Side-chain requirements of a nanobody directed at the molybdopterin synthase sulfur carrier subunit

The target is the sulfur carrier subunit of molybdopterin synthase from Pseudomonadota, a small protein that delivers sulfur during molybdenum cofactor biosynthesis. The site comprises a helical surface, neighbouring loops and a little of a strand. All structures and binding outcomes described here come from computation, not from measurement.

Target sequence: MIQLRYFASLREQLGRDTEAIEPSAGATVAELRAFLCARGEPWAAALAPEQRILAAVNQEMARPDSGVADGDEVAFFPPVTGG

Starting nanobody: EVQLVESGGGLVQAGGSLRLSCAASGFTVRTNIMGWYRQAPGKQRVVVASILSESIIDYSNSVKGRFTISRDNAKNTVYLQMNSLKPEDTAVYYCAKHEVSAGPSEFDMEIYWGQGTQVTVSS

Computed backbone of the complex, before any changes:
């Protein structure tokens, strides 16, 4: 399983902070984000390409083209501004 | 050139079944996020089912348990089996390809649509 984590305003928009999905061979952060968008609302708006959303894989910052494997934790979150 | 051609729509009585087909060309369905959307008169086009792989499939709550998305990779075709049809399922149904573009810092997604096929469920 891949463990998904949602933080900050993204967690609030989606109404949850975690979920698990089956792995897909050759999956990337971008493909995972796109599949979440394809669920419809609220995912489609929250994770739309127009939104600035960052990702981390296993607690390290990741790029849209970064690979994701079985057992990975993938976090999505908006950019942080000083508070 | 990406092309998506839907077929299998028609008029059916409530409780009936239809199987929609989406013949794809210009890309391989196996390696793409495919979906079925529908648009009822005066409503927004909304997703009813999406497939990334045989084990990664989502359905809208309104069709879960009644509709099944599947694909035949050898024929490069995506299907929507629609059972227990209701009048509220009446809509134009569209096959969709979700094209994902990603680079070191870029994420983009574009949806390519077919022409649509009308499904009408009479009471």
């Amino acid at each position: 399983m891949i463990q998904l984590r949602y933080f900050a305003s993204l967690r609030e928009q989606l109404g949850r902070d975690t979920e698990a999905i089956e792995p897909s061979a050759g999956a990337t952060v971008a493909e995972l984000r796109a599949f979440l968008c394809a669920r419809g609302e609220p995912w489609a708006a929250a994770l739309a390409p127009e939104q600035r959303i960052l990702a981390a894989v296993n607690q390290e910052m990741a790029r849209p083209d970064s690979g994701v494997a079985d057992g990975d934790e993938v976090a999505f979150f908006p950019p942080v501004t000083g508070g | 050139e990406v092309q998506l051609v839907e077929s299998g729509g028609g008029l059916v009585q409530a409780g009936g079944s239809l199987r929609l087909s989406c013949a794809a060309s210009g890309f391989t369905v196996r390696t793409n996020i495919m979906g079925w959307y529908r648009q009822a008169p005066g409503k927004q086009r909304v997703v009813v089912a999406s497939i990334l792989s045989e084990s990664i499939i989502d359905y809208s709550n309104s069709v879960k348990g009644r509709f099944t998305i599947s694909r035949d990779n050898a024929k490069n075709t995506v299907y929507l089996q629609m059972n227990s049809l209701k009048p509220e399922d009446t809509a134009v149904y569209y096959c969709a390809k979700h094209e994902v573009s990603a680079g070191p810092s870029e994420f983009d997604m574009e949806i390519y649509w077919g022409q649509g096929t009308q499904v009408t469920v009479s009471s």

Numbering is sequential along each chain, and residues belong to the nanobody unless assigned to the target. Initially, CDR1 and CDR2 gather around target Phe35, while CDR3 covers target Ala30, Ala34 and Ala38 and reaches target Pro49 and Pro64. Each mutant is built on, and compared with, the best design so far, called the template.

1. The first mutant has glycine in place of Ser50, isoleucine in place of Asp58 and tyrosine in place of Glu106. Ser50 lies against target Ala38, Asp58 meets target Phe35 and forms a salt bridge with target Arg39, and Glu106 grazes target Pro64. The mutant is a far poorer predicted binder, with no reliable placement on the target. Loss of the salt bridge may contribute, but the mutations cannot be judged separately.

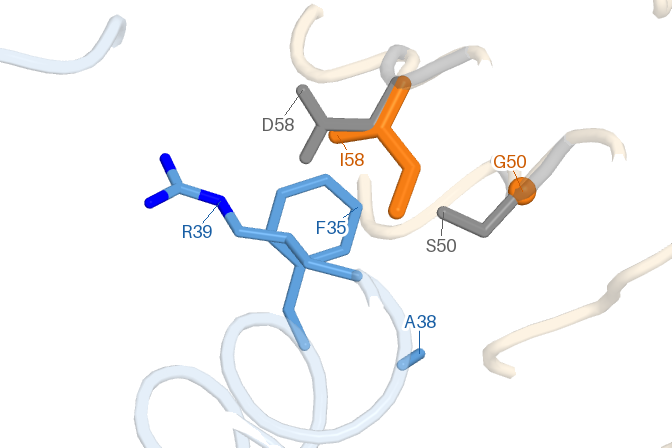
Isoleucine in place of Asp58 and glycine in place of Ser50 are overlaid on the template's pose, with old side chains gray, new ones orange, and target Phe35, Ala38 and Arg39 blue. These views use one predicted model apiece and draw its polar contacts as dashes; a bond that most other predictions lack is treated as absent in the text.

2. CDR3 receives asparagine in place of Pro104, arginine in place of Glu106 and asparagine in place of Phe107. Pro104 and Glu106 only skim the loop around target Pro64, whereas Phe107 rests on target Ala30, Arg33, Ala34, Pro49 and Pro64. The calculation strongly disfavors this combination and finds no dependable complex. A small polar amide is probably a poor substitute for a ring on this largely nonpolar patch, although removing the proline could also matter.

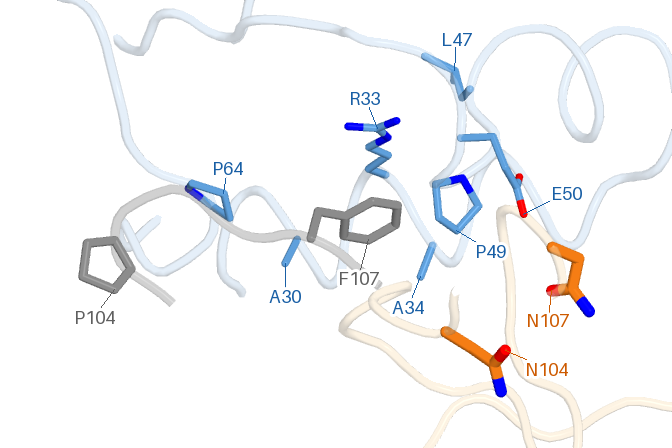
Asparagines in place of Phe107 and Pro104 are overlaid on the template's pose near target Arg33, Pro49 and Pro64.

3. This mutant combines tyrosine in place of Asp58, phenylalanine in place of His98 and tryptophan in place of Phe107. Asp58 contacts target Phe35 and Arg39, His98 contacts target Ala38, and Phe107 covers the patch between the target's helix and prolines. The mutant is predicted to bind more tightly and becomes the template. Tyr58 lies against target Arg39 without the salt bridge, while Phe98 and Trp107 keep their predecessors' partners. Elsewhere, framework Tyr37 gains a hydrogen bond to the backbone of target Ala38, Val47 meets target Arg39, and Met109 reaches target Pro49. Greater burial of nonpolar surface is a plausible cause, though no single mutation can be credited.

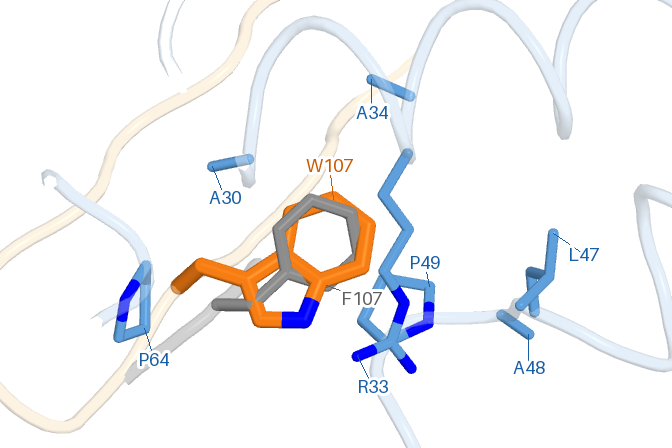
Tryptophan in place of Phe107 is shown among target Ala30, Arg33, Ala34, Pro49 and Pro64.

4. CDR2 takes tyrosine in place of Leu52, valine in place of Ile57 and leucine in place of Tyr58. Leu52 presses on target Phe35, which Ile57 only brushes, and Tyr58 lies against target Arg39. Predicted binding is much weaker, and no trustworthy arrangement emerges. Tyrosine may crowd the target's phenylalanine, or leucine may cover its arginine less well than a flat ring does.

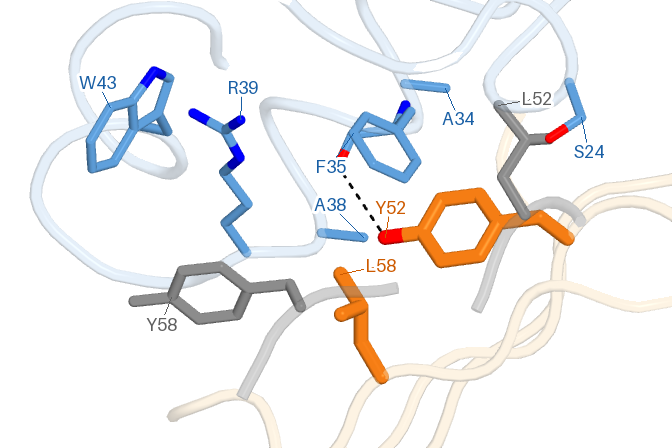
Tyrosine in place of Leu52 and leucine in place of Tyr58 appear with target Ser24, Phe35 and Arg39.

5. The sole mutation is lysine in place of Gly103, a CDR3 residue whose backbone forms a hydrogen bond with that of target Asp65. The result is a much poorer predicted binder that cannot be placed with confidence. Although lysine might have paired with the aspartate, the loop probably depends on the small size or backbone freedom of glycine.

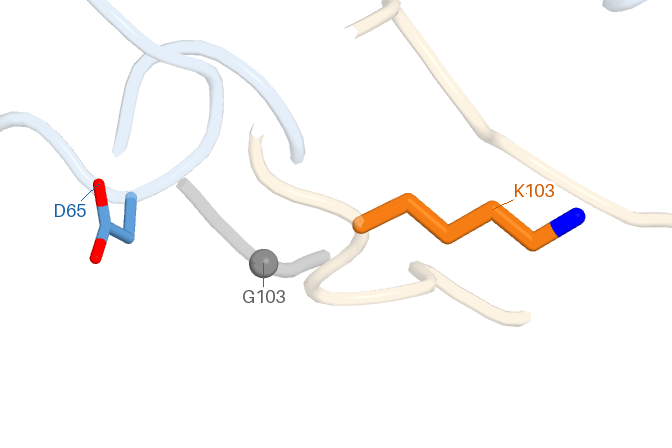
Lysine in place of Gly103 is shown with target Asp65.

6. The adjacent position receives aspartate in place of Pro104, which lightly touches target Arg63, Pro64 and Asp65. This mutant is heavily disfavored by the calculation, and its binding geometry is uncertain. Such slight contacts do not explain the loss. Proline may hold CDR3 in shape, and repulsion from target Asp65 could add to the cost.

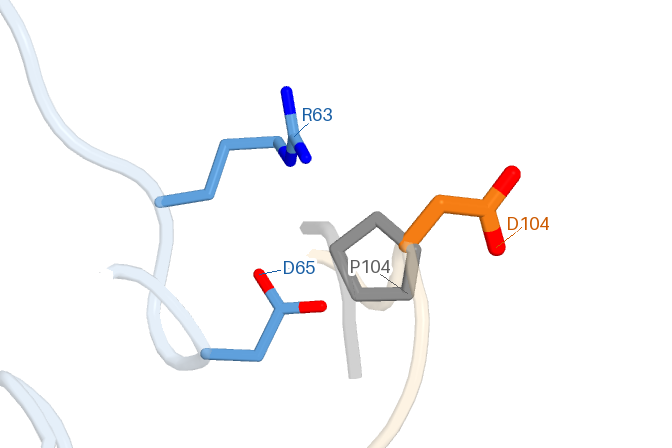
Aspartate in place of Pro104 appears with target Arg63 and Asp65.

7. Histidine is introduced in place of Val100, which sits in CDR3 against target Ala30, Glu31 and Ala34. The mutant is predicted to bind far more weakly and has no well-defined bound position. A compact aliphatic group presumably fits against this helix better than a larger, polar ring.

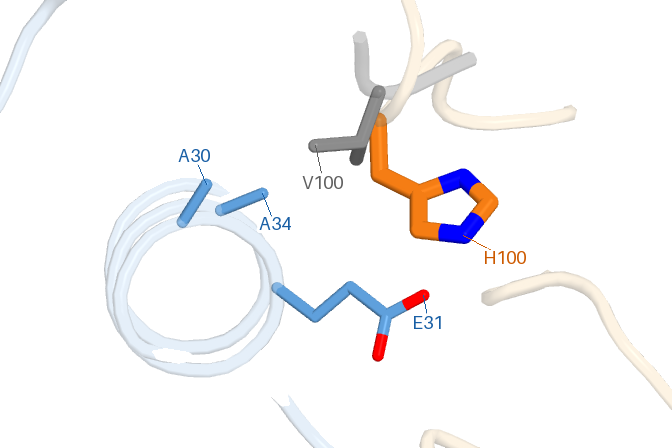
Histidine in place of Val100 is overlaid on the template's pose beside target Ala30, Glu31 and Ala34.

8. Serine in place of Ile56 accompanies tyrosine in place of Phe98 and phenylalanine in place of Trp107. Ile56 contacts target Glu22, Ser24 and Phe35, Phe98 covers target Ala38, and Trp107 spans the patch bordered by target Pro49 and Pro64. The calculation strongly disfavors the mutant, leaving no credible interface to inspect. Because Phe107 is compatible with the starting interface, lost nonpolar packing at position 56 or the added hydroxyl at 98 seems the likelier cause, but neither is isolated.

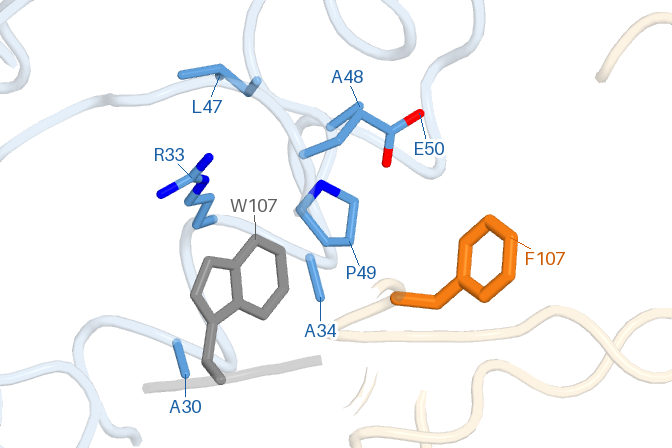
Phenylalanine in place of Trp107 is overlaid on the template's pose near target Arg33, Ala34 and Pro49.

9. Here CDR3 carries valine in place of Phe98, methionine in place of Ala102 and tyrosine in place of Met109. On the target, the original residues respectively touch Ala38; Pro64 and Asp65; and Ala34, Cys37 and Pro49. This is a far poorer predicted binder, with no convincing docked arrangement. Shrinking one side chain while enlarging the others may spoil the loop's fit to the target.

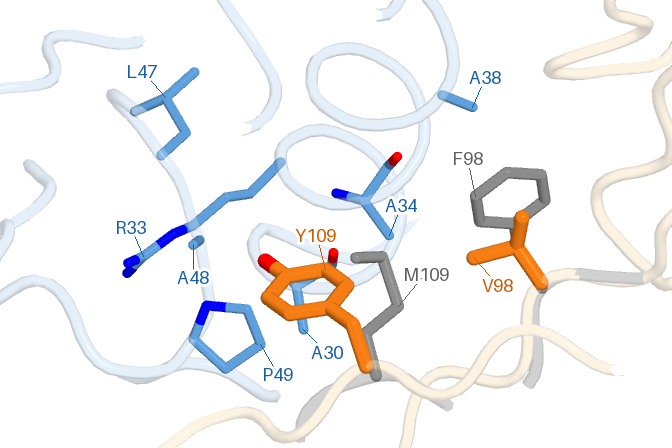
Tyrosine in place of Met109 and valine in place of Phe98 are overlaid on the template's pose near target Ala34, Ala38 and Pro49.

10. Arginine in place of Glu106, which grazes target Pro64, is now tested alone. Predicted binding is essentially unchanged, and the template is retained. Arginine makes the same marginal contact, suggesting that charge matters little here and that the loss in mutant 2 stems from its other mutations.

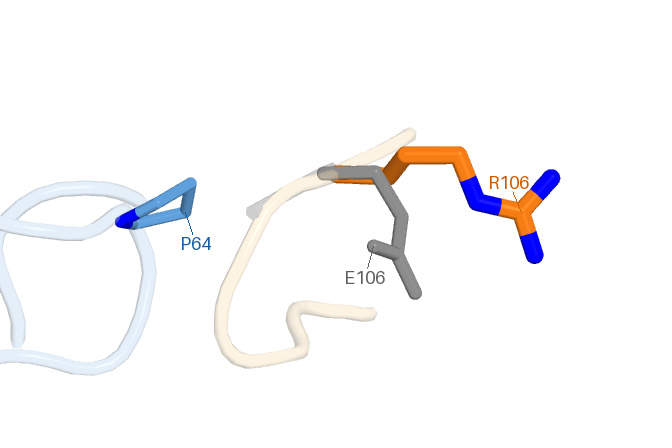
Arginine in place of Glu106 is shown beside target Pro64.

11. CDR1 receives valine in place of Ile33, which rests on target Ala34 and Phe35. The calculation has no clear preference, so the template keeps isoleucine. Valine preserves these contacts, while Leu52 gains target Glu31 and Leu32, and Val100 loses target Ala34. The interface apparently absorbs the shorter side chain through small adjustments.

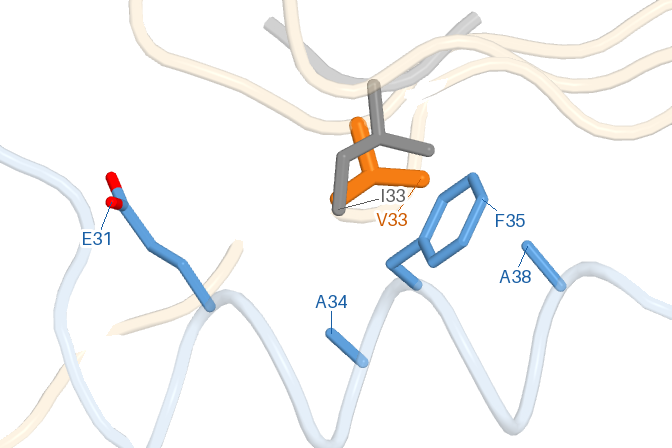
Valine in place of Ile33 appears with target Glu31, Ala34, Phe35 and Ala38.

12. This mutant has isoleucine in place of Phe98, asparagine in place of Gly103 and tryptophan in place of Glu106. Phe98 covers target Ala38, Gly103 hydrogen-bonds to the backbone of target Asp65, and Glu106 skims target Pro64. It is predicted to bind much more weakly, and no reliable complex results. Losing the glycine could suffice, as mutant 5 suggests, although the other mutations may contribute.

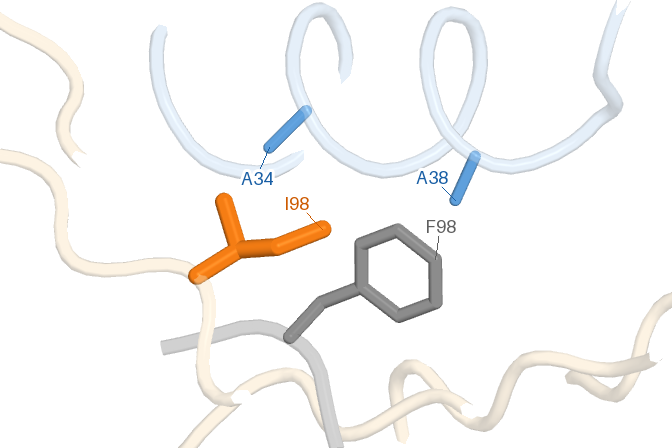
Isoleucine in place of Phe98 is shown with target Ala34 and Ala38.

13. Glycine is placed in CDR3 in place of Pro104, at the fringe of target Arg63, Pro64 and Asp65. A far poorer predicted binder results, with no settled position on the target. Since both glycine and aspartate are costly here, the loss of proline's rigidity is a better common explanation than charge.

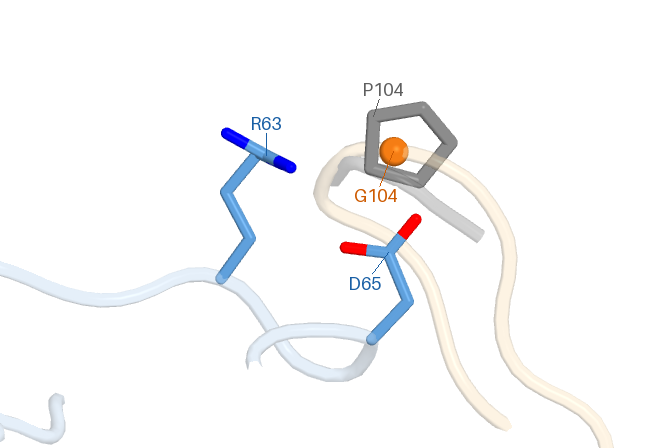
Glycine in place of Pro104 appears near target Arg63 and Asp65.

14. CDR2 takes leucine in place of Ile56, which contacts target Glu22, Ser24 and Phe35. The mutant is predicted to bind far more tightly and becomes the template. Leu56 keeps target Phe35 but exchanges the polar partners for target Ile21. Moving the branch point farther from the backbone probably lets a side chain of the same size reach a more hydrophobic surface.

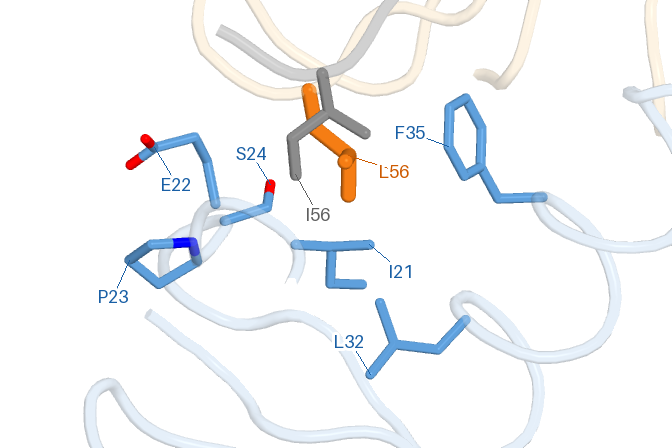
Leucine in place of Ile56 is shown among target Ile21, Glu22, Ser24 and Phe35.

15. Also in CDR2, glycine stands in place of Ser53, which hydrogen-bonds to target Ser24. The calculation favors this mutation, and it is carried into the template. Gly53 scarcely meets target Ser24, but Leu56 now lies against that residue and Tyr58 gains target Phe35. Meanwhile, Ser50 loses its packing and hydrogen bond with target Ala38, and Val100 loses target Ala34. Glycine may let CDR2 settle more favorably, though this mixed exchange does not itself explain the gain.

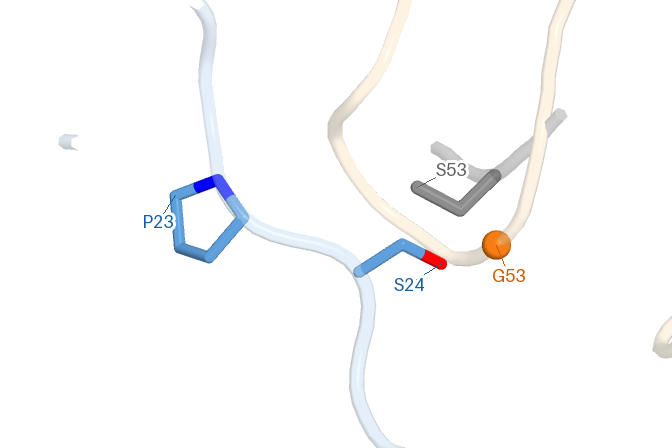
Glycine in place of Ser53 appears beside target Pro23 and Ser24.

16. Phenylalanine is introduced in place of Ser50, which now only brushes target Phe35 and Ala38. The mutant is a much poorer predicted binder, and the template stands. The ring does pack against target Phe35, Ala38 and Arg39, so added contact is no guarantee of improvement. Its bulk may disturb the fit of neighbouring side chains.

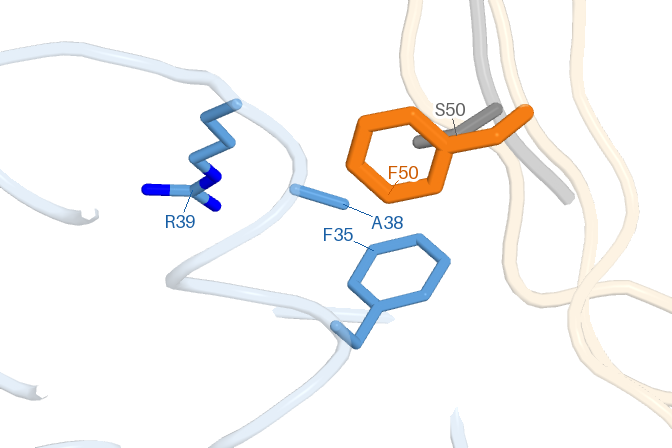
Phenylalanine in place of Ser50 is shown with target Phe35, Ala38 and Arg39.

The best design overall is mutant 15, which carries Gly53, Leu56, Tyr58, Phe98 and Trp107. It is a far better predicted binder than the starting nanobody, and its interface is modelled with confidence.

Final sequence: EVQLVESGGGLVQAGGSLRLSCAASGFTVRTNIMGWYRQAPGKQRVVVASILGESLIYYSNSVKGRFTISRDNAKNTVYLQMNSLKPEDTAVYYCAKFEVSAGPSEWDMEIYWGQGTQVTVSS

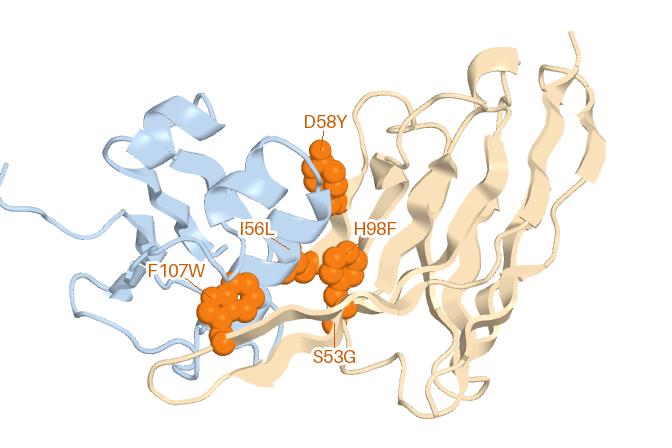
The final complex is shown with the target pale blue, the nanobody pale orange and the side chains that differ from the start as orange spheres.

The predictions favor a closely fitted, mostly nonpolar surface over the target's helix. Aliphatic side chains at positions 33, 52 and 56 surround target Phe35, with leucine much preferred to isoleucine at 56, where it reaches target Ile21. The aromatic residues Tyr58, Phe98 and Trp107, favored as a group, respectively cover target Arg39, target Ala38 and the patch bordered by target Pro49 and Pro64. Val100, Ala102 and Met109 complete the packing, while Tyr37 and Gly103 hydrogen-bond to the target's backbone.

The calculations also favor glycine at 53 and retention of Gly103 and Pro104, probably for the loop shapes they allow. They tolerate valine at 33 and charge reversal at 106. They argue against bulky rings at 50 and 100, and against assuming that a residue with little direct contact is free to change.